User: The target is the putative anti-sigma factor antagonist BtrV from Bordetella bronchiseptica.

Target sequence: MKLTMDKIDGMLIACLQGVVNSANAEQLEAELAAQVDKGERRVVLDLGRLDYISSAGLRVVLLVAKQLRQVQGELVLCELKPHVREVFEISGFLSIFPVANSREAAAAAFKTALPR

Starting antibody Fv, numbered sequentially along each chain: VH: EVQLVESGGGLVQPGGSLRLSCAASGFTFRSYLMNWVRQAPGKGLEWVGEIEMKVFGYTTHYAESVKGRFTISRDDSKNSLYLQMNSLKTEDTAVYYCARFGWFDLLLAFLGITDMPWGQGTTVTVSS VL: DIVMTQTPLSLSVTPGQPASISCKSSQSLLLYRNINPLNWVLQKPGQSPQRLIYEGSNRASGVPDRFSGSGSGTDFTLKISRVEAEDVGVYYCMQSKDLPTFGQGTKLEIK

Here is the predicted structure of the unmutated complex.
């Protein structure tokens, strides 16, 4: 599992690559939670390079979303491959989280206006 | 109107086998990990095992007390959960419940759903 | 396996008085810094179990506000501020951090 971060137009873009499973889910949570602790409030999780996500990984997405909500932030998902999209869809995630087709479209998916 | 209804309990001799069923309704069964829990007469609740959804390969886990003897399966097209019990012991005498709880409880809480559905239970008696 | 230990195992309470039940886990249930996957369930006589508390302190839907949960890590408490006759039954704590395990149960009776 690889996680890379970029900040664009007041959004944190977290690009998740590879496999998320029980062996690395705790590390993933810690890295994302640290960004929210630093003040990030508008987070885009780019799943375009994600090959697999387990139930442990889905729990991390929920925990990060909960942390963001507690500080009036938001989580947006983007770039879902068909097989990963199926996991999120069957698990009920697509009814809860905004989904954008691309990073570029993600700004419009947030419910609150970007600062500045 | 979430409902879970267990069936298939009965009297069986030690070493015998029995298959329990749980019929689910009122929710999208295929989207949830499901559990079996039992309660011996006059005793507390004991988790028996779980089975994941299809998208996670129907992975199962069992309590050590039943591992190797019990098998959990599901049929998502029939909204049904099953427990195959083999090599039964007198210690397996209990009321068996199916229940919906797991990692998705946080997801359900986001939707305002905080109930933990249990069935009414089915009684298994293992006796000579 | 994570062992859940409840105290007391039996509790006899005069109606209108408070009750308190302790649950201790053999390992910390704290997950991701602030999540405690700890439930309290009540099994009333002749009934299936029902959830009272989820995530250590949140009341499930329809649960009266005289029930409250608190604690984190290894030590959790369920409190009933004023016990009523309908509260009779067996109370279990249950963890879902790992493979689920239950406490032994606490039988609440009215004296």

All structures and outcomes here are computed predictions, not measurements.

What does light Y32D do?

Model: Light Y32 lies against target E26, E29, R59, V60 and L63. The mutant is far less likely to bind, by the model, so the start remains the reference, the best design so far. No reliable pose emerges, but repulsion between the aspartate and the two target glutamates is a plausible cause.

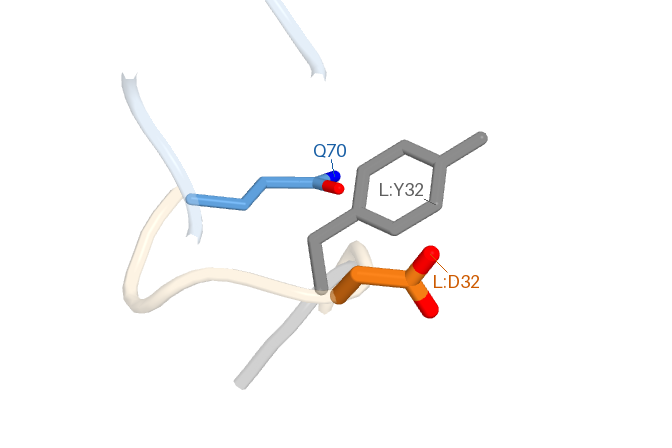
Light Y32D near target Q70, with the old binder laid onto the new pose, the old side chain gray, the new one orange and target residues blue. Each close-up shows one of several predicted models, with close polar atoms joined by dashes; only those that persist from model to model count as bonds in the text.

User: And heavy W103T?

Model: Heavy W103 touches target S55 and L58. The substitution is predicted to be deleterious. Threonine meets target S55 and R59, leaving L58 to heavy F104, while heavy L107 loses target L62. A small side chain probably cannot fill the indole's space.

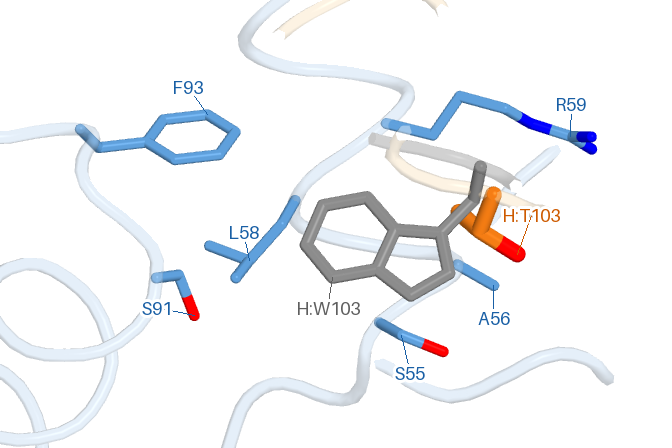
Heavy W103T with target S55, L58 and R59.

User: What about heavy S31R/F56H with light I35V?

Model: Heavy S31 hydrogen-bonds to the target I90 backbone, heavy F56 covers target S54, S55, L58 and V87, and light I35 touches target L63. The combination is predicted to be neutral and is not kept. Arginine preserves the bond, and valine adds target K66. Histidine trades target L58 and V87 for a bond to the I53 backbone, so gains and losses may cancel.

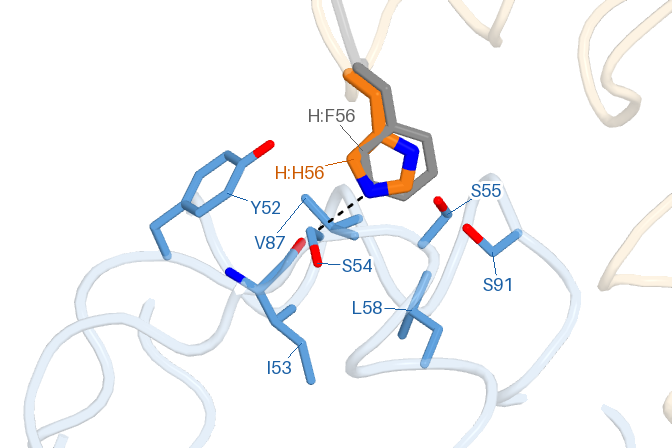
Heavy F56H with target I53, S55, L58 and V87.

User: How does heavy M53N/F56H/L111Q fare?

Model: Heavy M53 rests on target S91, heavy F56 on the patch just described, and heavy L111 on target I96. This mutant outperforms the start in silico and becomes the reference. Asparagine hydrogen-bonds to target S91 and histidine to the target S55 backbone, while glutamine keeps target I96. A polar partner for the S91 hydroxyl may help, though no substitution is isolated.

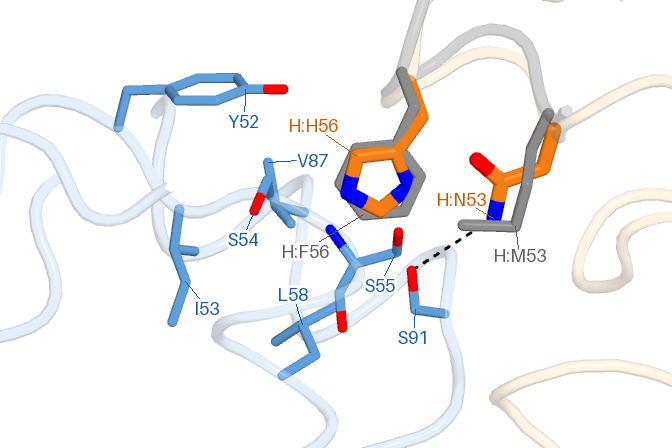
Heavy M53N/F56H with target S54, S55 and S91.

User: Suppose heavy W103V/F110Y joins light R33K?

Model: Heavy W103 now contacts target S55, L58 and F93, and heavy F110 spans target A65, K66, R69 and I96. Light R33 touches target A33 and pairs with D37. The mutant is expected to be a far weaker binder. Lysine keeps the salt bridge, but valine loses target L58 and F93, and tyrosine bonds to target R69 while leaving A65 and K66. Lost hydrophobic packing is the likely cost.

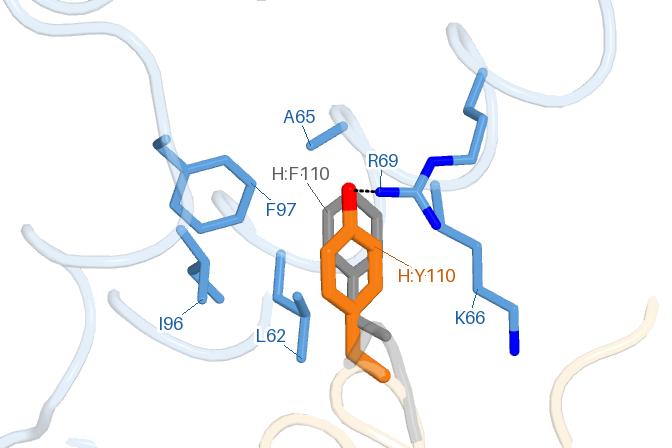
Heavy F110Y with target A65, K66, R69 and I96.

User: What of heavy G57F with light Y32G/P37M?

Model: Neither heavy G57 nor light P37 holds a lasting contact, while light Y32 still covers the patch around target E29 and L63. The set is predicted to stabilize the complex and becomes the reference. Phenylalanine reaches target Y52, glycine only grazes target E29 and L63, and methionine finds no steady partner. Heavy K54 also gains a salt bridge to target E86. The added contacts may explain the gain, but the three substitutions cannot be separated.

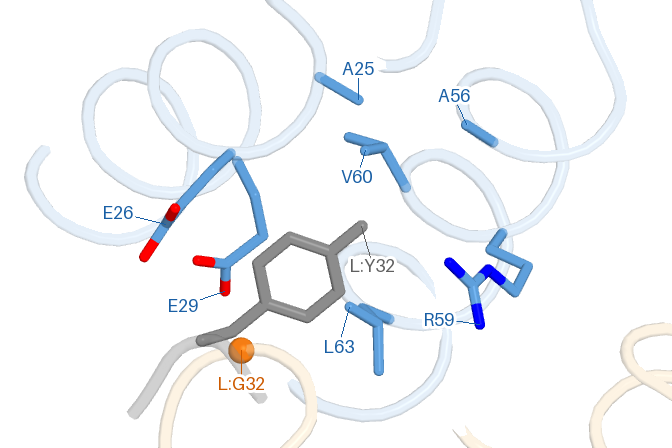
Light Y32G with target E26, E29, R59 and L63.

User: And heavy N53L/H56F/F57G?

Model: Heavy N53 bonds to target S91, heavy H56 sits on target S54 and S55, and heavy F57 touches target Y52. The mutant is about as likely to bind, by the model, and the reference stays. Heavy F56 regains target L58 and V87, perhaps offsetting the lost S91 bond and Y52 contact.

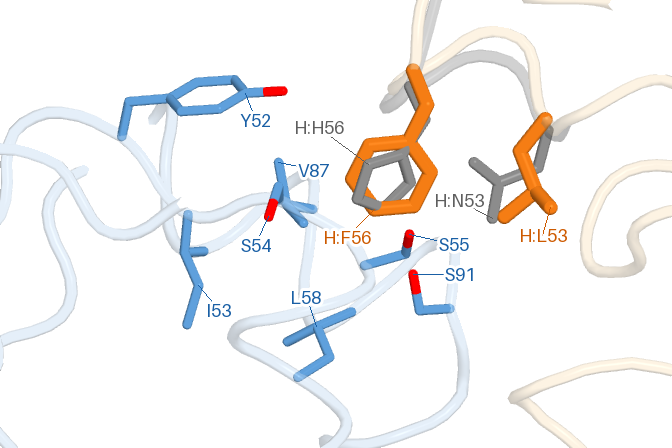
Heavy N53L/H56F with target L58, V87 and S91.

User: What does heavy Q111L do alone?

Model: Heavy Q111 leans on target I96. Restoring leucine is predicted to be neutral, so glutamine stays. Leucine touches the same residue, suggesting that either side chain supplies enough nonpolar surface.

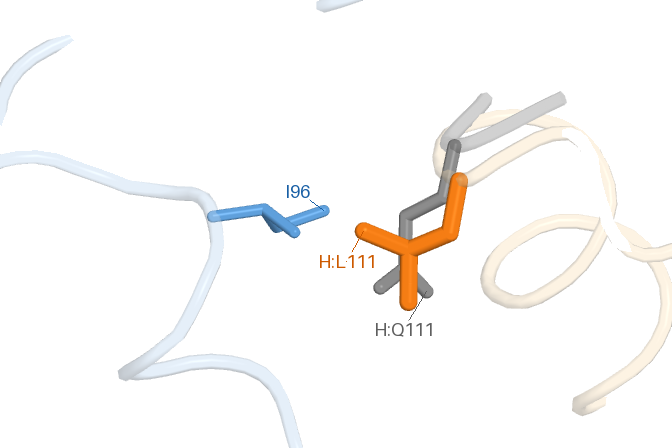
Heavy Q111L with target I96.

User: How about heavy F57M/L107V with light K97Y?

Model: Heavy F57 meets target Y52, heavy L107 nestles among target L62, G92, F93 and I96, and the light K97 backbone bonds to target R59. The mutant greatly underperforms in silico. Methionine loses target Y52, valine falls short of target I96, and tyrosine merely brushes target R59. These losses probably add up.

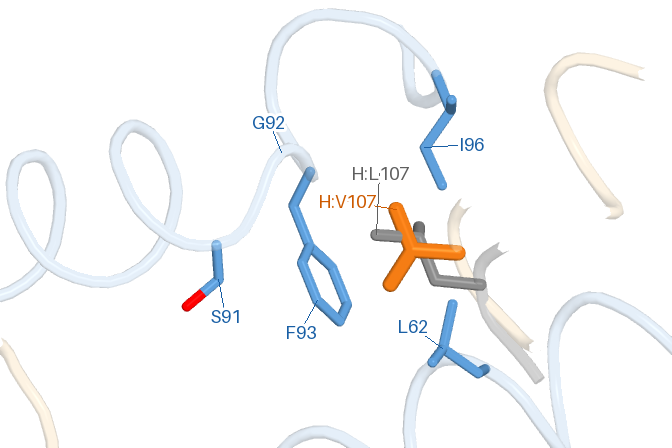
Heavy L107V with target L62, G92, F93 and I96.

User: What happens with heavy V55I/H56N/F57I?

Model: Heavy V55 fits against target E86, V87 and I90, while its two neighbours cover target S54, S55 and Y52. The substitutions are predicted to destabilize the complex severely. Heavy I55 shifts from target E86 to S91, heavy N56 loses the backbone bond, and heavy I57 misses target Y52. Removing both rings while enlarging the valine may spoil the loop's fit.

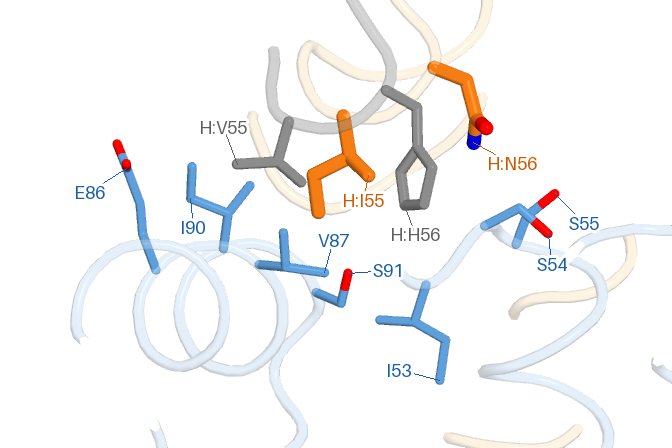
Heavy V55I/H56N with target S55, V87, I90 and S91.

User: And light G32R?

Model: Light G32 only skims target E29 and L63. The mutant is expected to be a weaker binder. Arginine gains a salt bridge to target E29 and a hydrogen bond to Q67, but light R33 loses its bridge to target D37, and heavy W103 loses target R59. The new pairing may cost more than it adds.

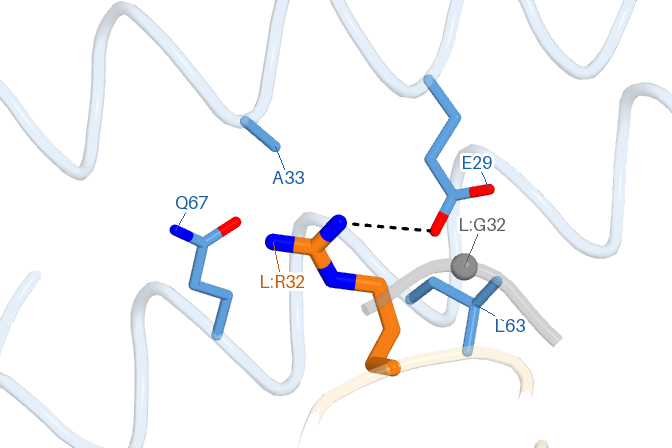
Light G32R with target E29, L63 and Q67.

User: What about heavy S31K/W103F/F110I?

Model: Heavy S31 bonds to the target I90 backbone, and heavy W103 contacts target S55, L58, R59 and F93. Heavy F110 covers target A65, K66, R69, I96 and F97. By the model, this mutant is much less likely to bind. Lysine loses the bond, phenylalanine keeps only target S55 and L58, and isoleucine only target I96. Shrinking two large side chains probably leaves the interface underpacked.

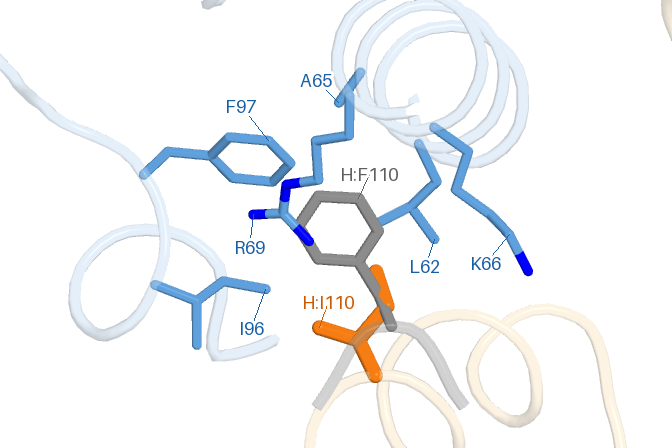
Heavy F110I with target A65, R69, I96 and F97.

User: How does heavy E52H/N53Y/Q111F compare?

Model: Heavy E52 grazes target S55, heavy N53 bonds to target S91, and heavy Q111 touches target I96. The mutant underperforms in silico. All those contacts survive and tyrosine adds target I90, so the local picture does not explain it. The extra bulk may act indirectly, since heavy L107 loses target F93 and heavy F110 loses target A65.

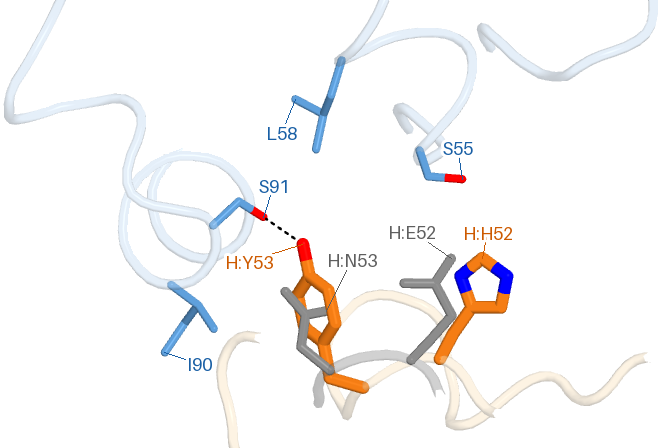
Heavy E52H/N53Y with target S55, I90 and S91.

User: And heavy H56S?

Model: Heavy H56 lies on target S54 and S55, bonding to the latter's backbone. The substitution is predicted to be neutral and is not kept. Serine hardly reaches target S55, and the bridge from heavy K54 to target E86 disappears, so neither that bridge nor the histidine's bond seems essential.

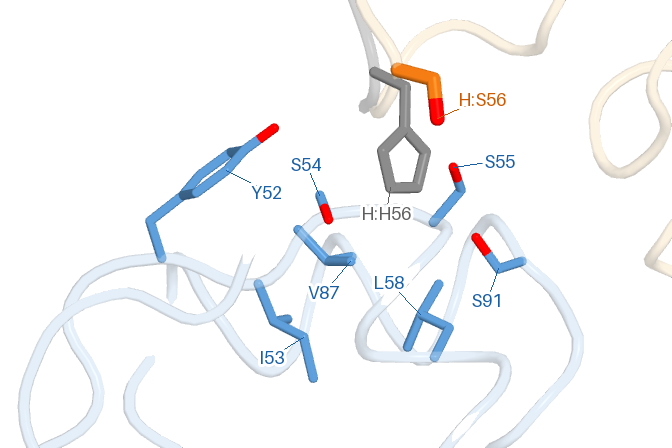
Heavy H56S with target S54 and S55.

User: What of heavy Q111F with light R33Y/K97Y?

Model: Heavy Q111 touches target I96, light R33 pairs with target D37, and the light K97 backbone bonds to target R59. Together the substitutions are predicted to be deleterious. Phenylalanine adds target S95 and R116, and the R59 bond persists, but light Y33 moves to target Q67 and Q70. Losing the D37 charge pair may contribute.

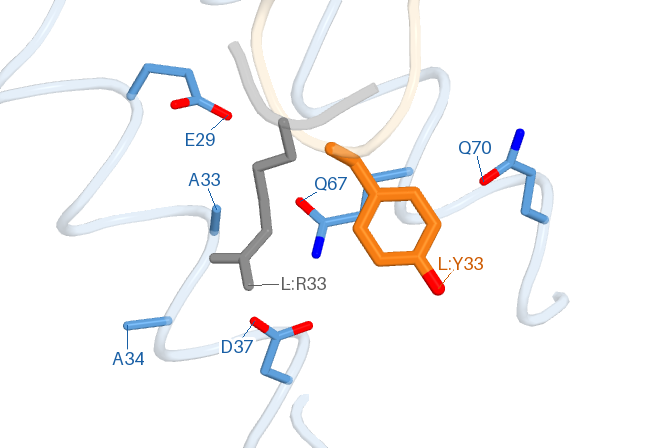
Light R33Y with target D37, Q67 and Q70.

User: What does heavy V55Y do?

Model: Heavy V55 sits on the target helix bearing E86, V87 and I90. Tyrosine is predicted to destabilize the complex greatly. It keeps those contacts and even bonds to target E86, but heavy K54 loses its salt bridge, heavy L106 loses target R59, and heavy F110 loses its backbone bond to target R69. The ring may be too large, displacing the surrounding loops.

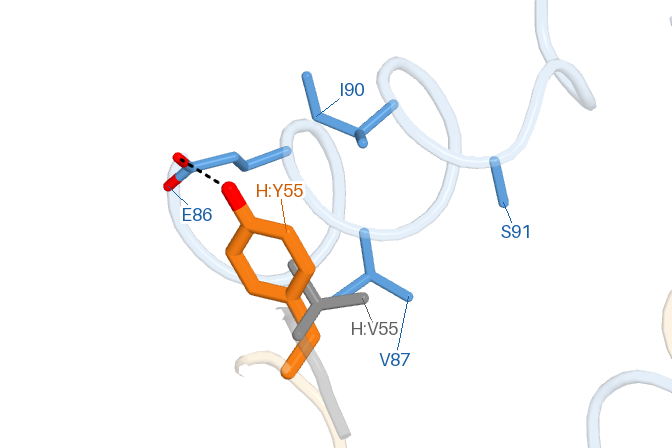
Heavy V55Y with target E86, V87 and I90.

User: And heavy N53H/H56W/F110E?

Model: Heavy N53 and H56 bond to target S91 and S55, while heavy F110 spans the surface from target A65 to F97. A much weaker binder is expected. Histidine loses the S91 bond, although tryptophan packs broadly. Glutamate forms salt bridges with target K66 and R69 but abandons A65, I96 and F97, suggesting that charge pairing cannot replace aromatic packing there.

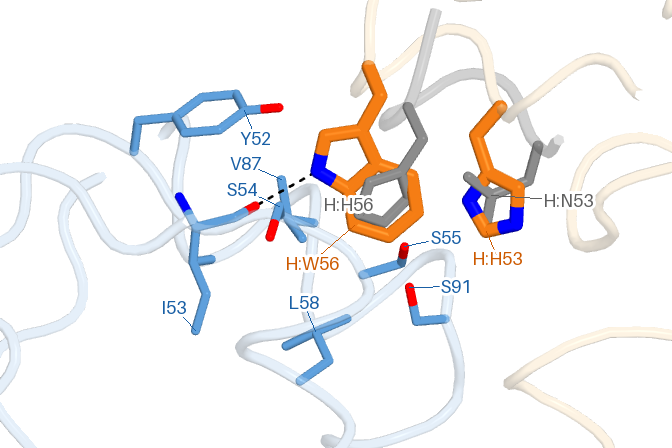
Heavy N53H/H56W with target Y52, L58, V87 and S91.

User: How about heavy H56F alone?

Model: Heavy H56 contacts just target S54 and S55. The mutant slightly outperforms the reference in silico and replaces it. Phenylalanine gives up the backbone bond but extends to target L58 and V87, whose nonpolar side chains probably suit it a little better.

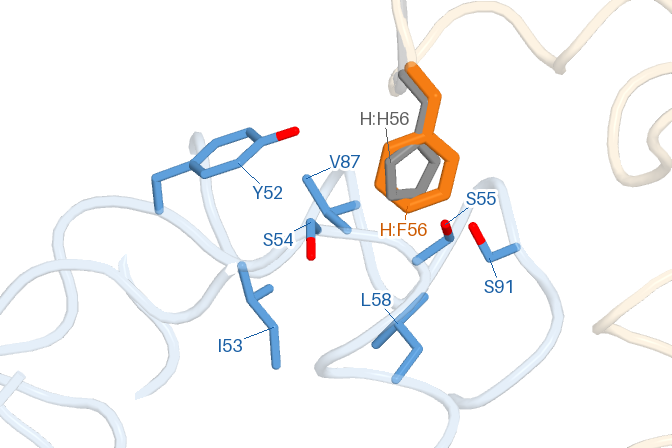
Heavy H56F with target S54, S55, L58 and V87.

User: What happens with heavy N53S/V55Y and light R33I?

Model: Heavy N53 bonds to target S91, heavy V55 touches target E86, V87 and I90, and light R33 pairs with target D37. The combination is predicted to be strongly deleterious. Serine has no lasting contact, tyrosine bonds to target E86 but loses V87, and isoleucine trades the salt bridge for target Q67. Heavy V55Y, very costly alone, could account for much of this.

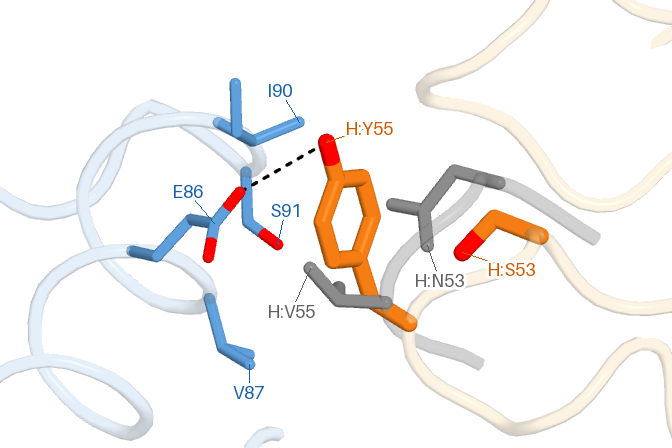
Heavy N53S/V55Y with target E86, V87, I90 and S91.

User: Which design ranks highest overall?

Model: It carries heavy M53N/G57F/L111Q and light Y32G/P37M, with heavy F56 as in the start. It is expected to be a far stronger binder than the start, and its interface is modelled with confidence.

Its sequence: VH: EVQLVESGGGLVQPGGSLRLSCAASGFTFRSYLMNWVRQAPGKGLEWVGEIENKVFFYTTHYAESVKGRFTISRDDSKNSLYLQMNSLKTEDTAVYYCARFGWFDLLLAFQGITDMPWGQGTTVTVSS VL: DIVMTQTPLSLSVTPGQPASISCKSSQSLLLGRNINMLNWVLQKPGQSPQRLIYEGSNRASGVPDRFSGSGSGTDFTLKISRVEAEDVGVYYCMQSKDLPTFGQGTKLEIK

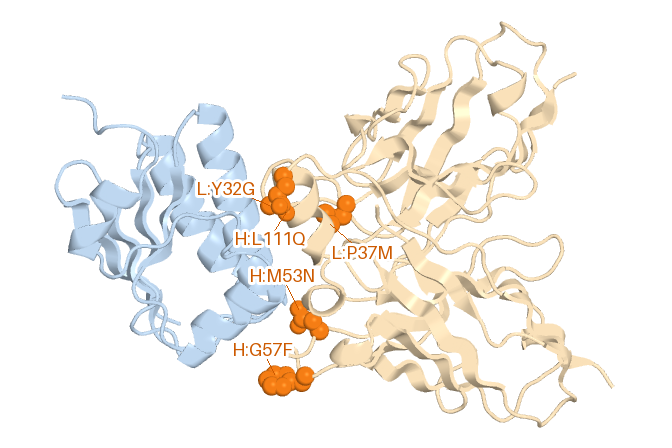
The whole final complex, with the target pale blue, the binder pale orange and side chains that differ from the start as orange spheres.

User: What does BtrV want from a binder?

Model: The predictions favor large hydrophobic side chains in heavy CDR3: heavy W103 against target L58 and F93, heavy L107 against target L62 and I96, and heavy F110 between target A65, R69 and F97. Only the tryptophan is varied alone, so the other two are less certain.

In heavy CDR2, they favor a compact valine at 55 and, slightly, phenylalanine over histidine at 56, where serine is also tolerated. Combined substitutions support heavy N53 bonding to target S91 and heavy F57 meeting target Y52. Heavy 111 accepts glutamine or leucine. On the light chain, they favor glycine over arginine at 32 and appear to favor a positive residue at 33, facing target D37.

They disfavor aspartate at light 32, tyrosine at heavy 55 and smaller side chains at the heavy CDR3 anchors, as well as new salt bridges or hydrogen bonds gained at the expense of those anchors' packing.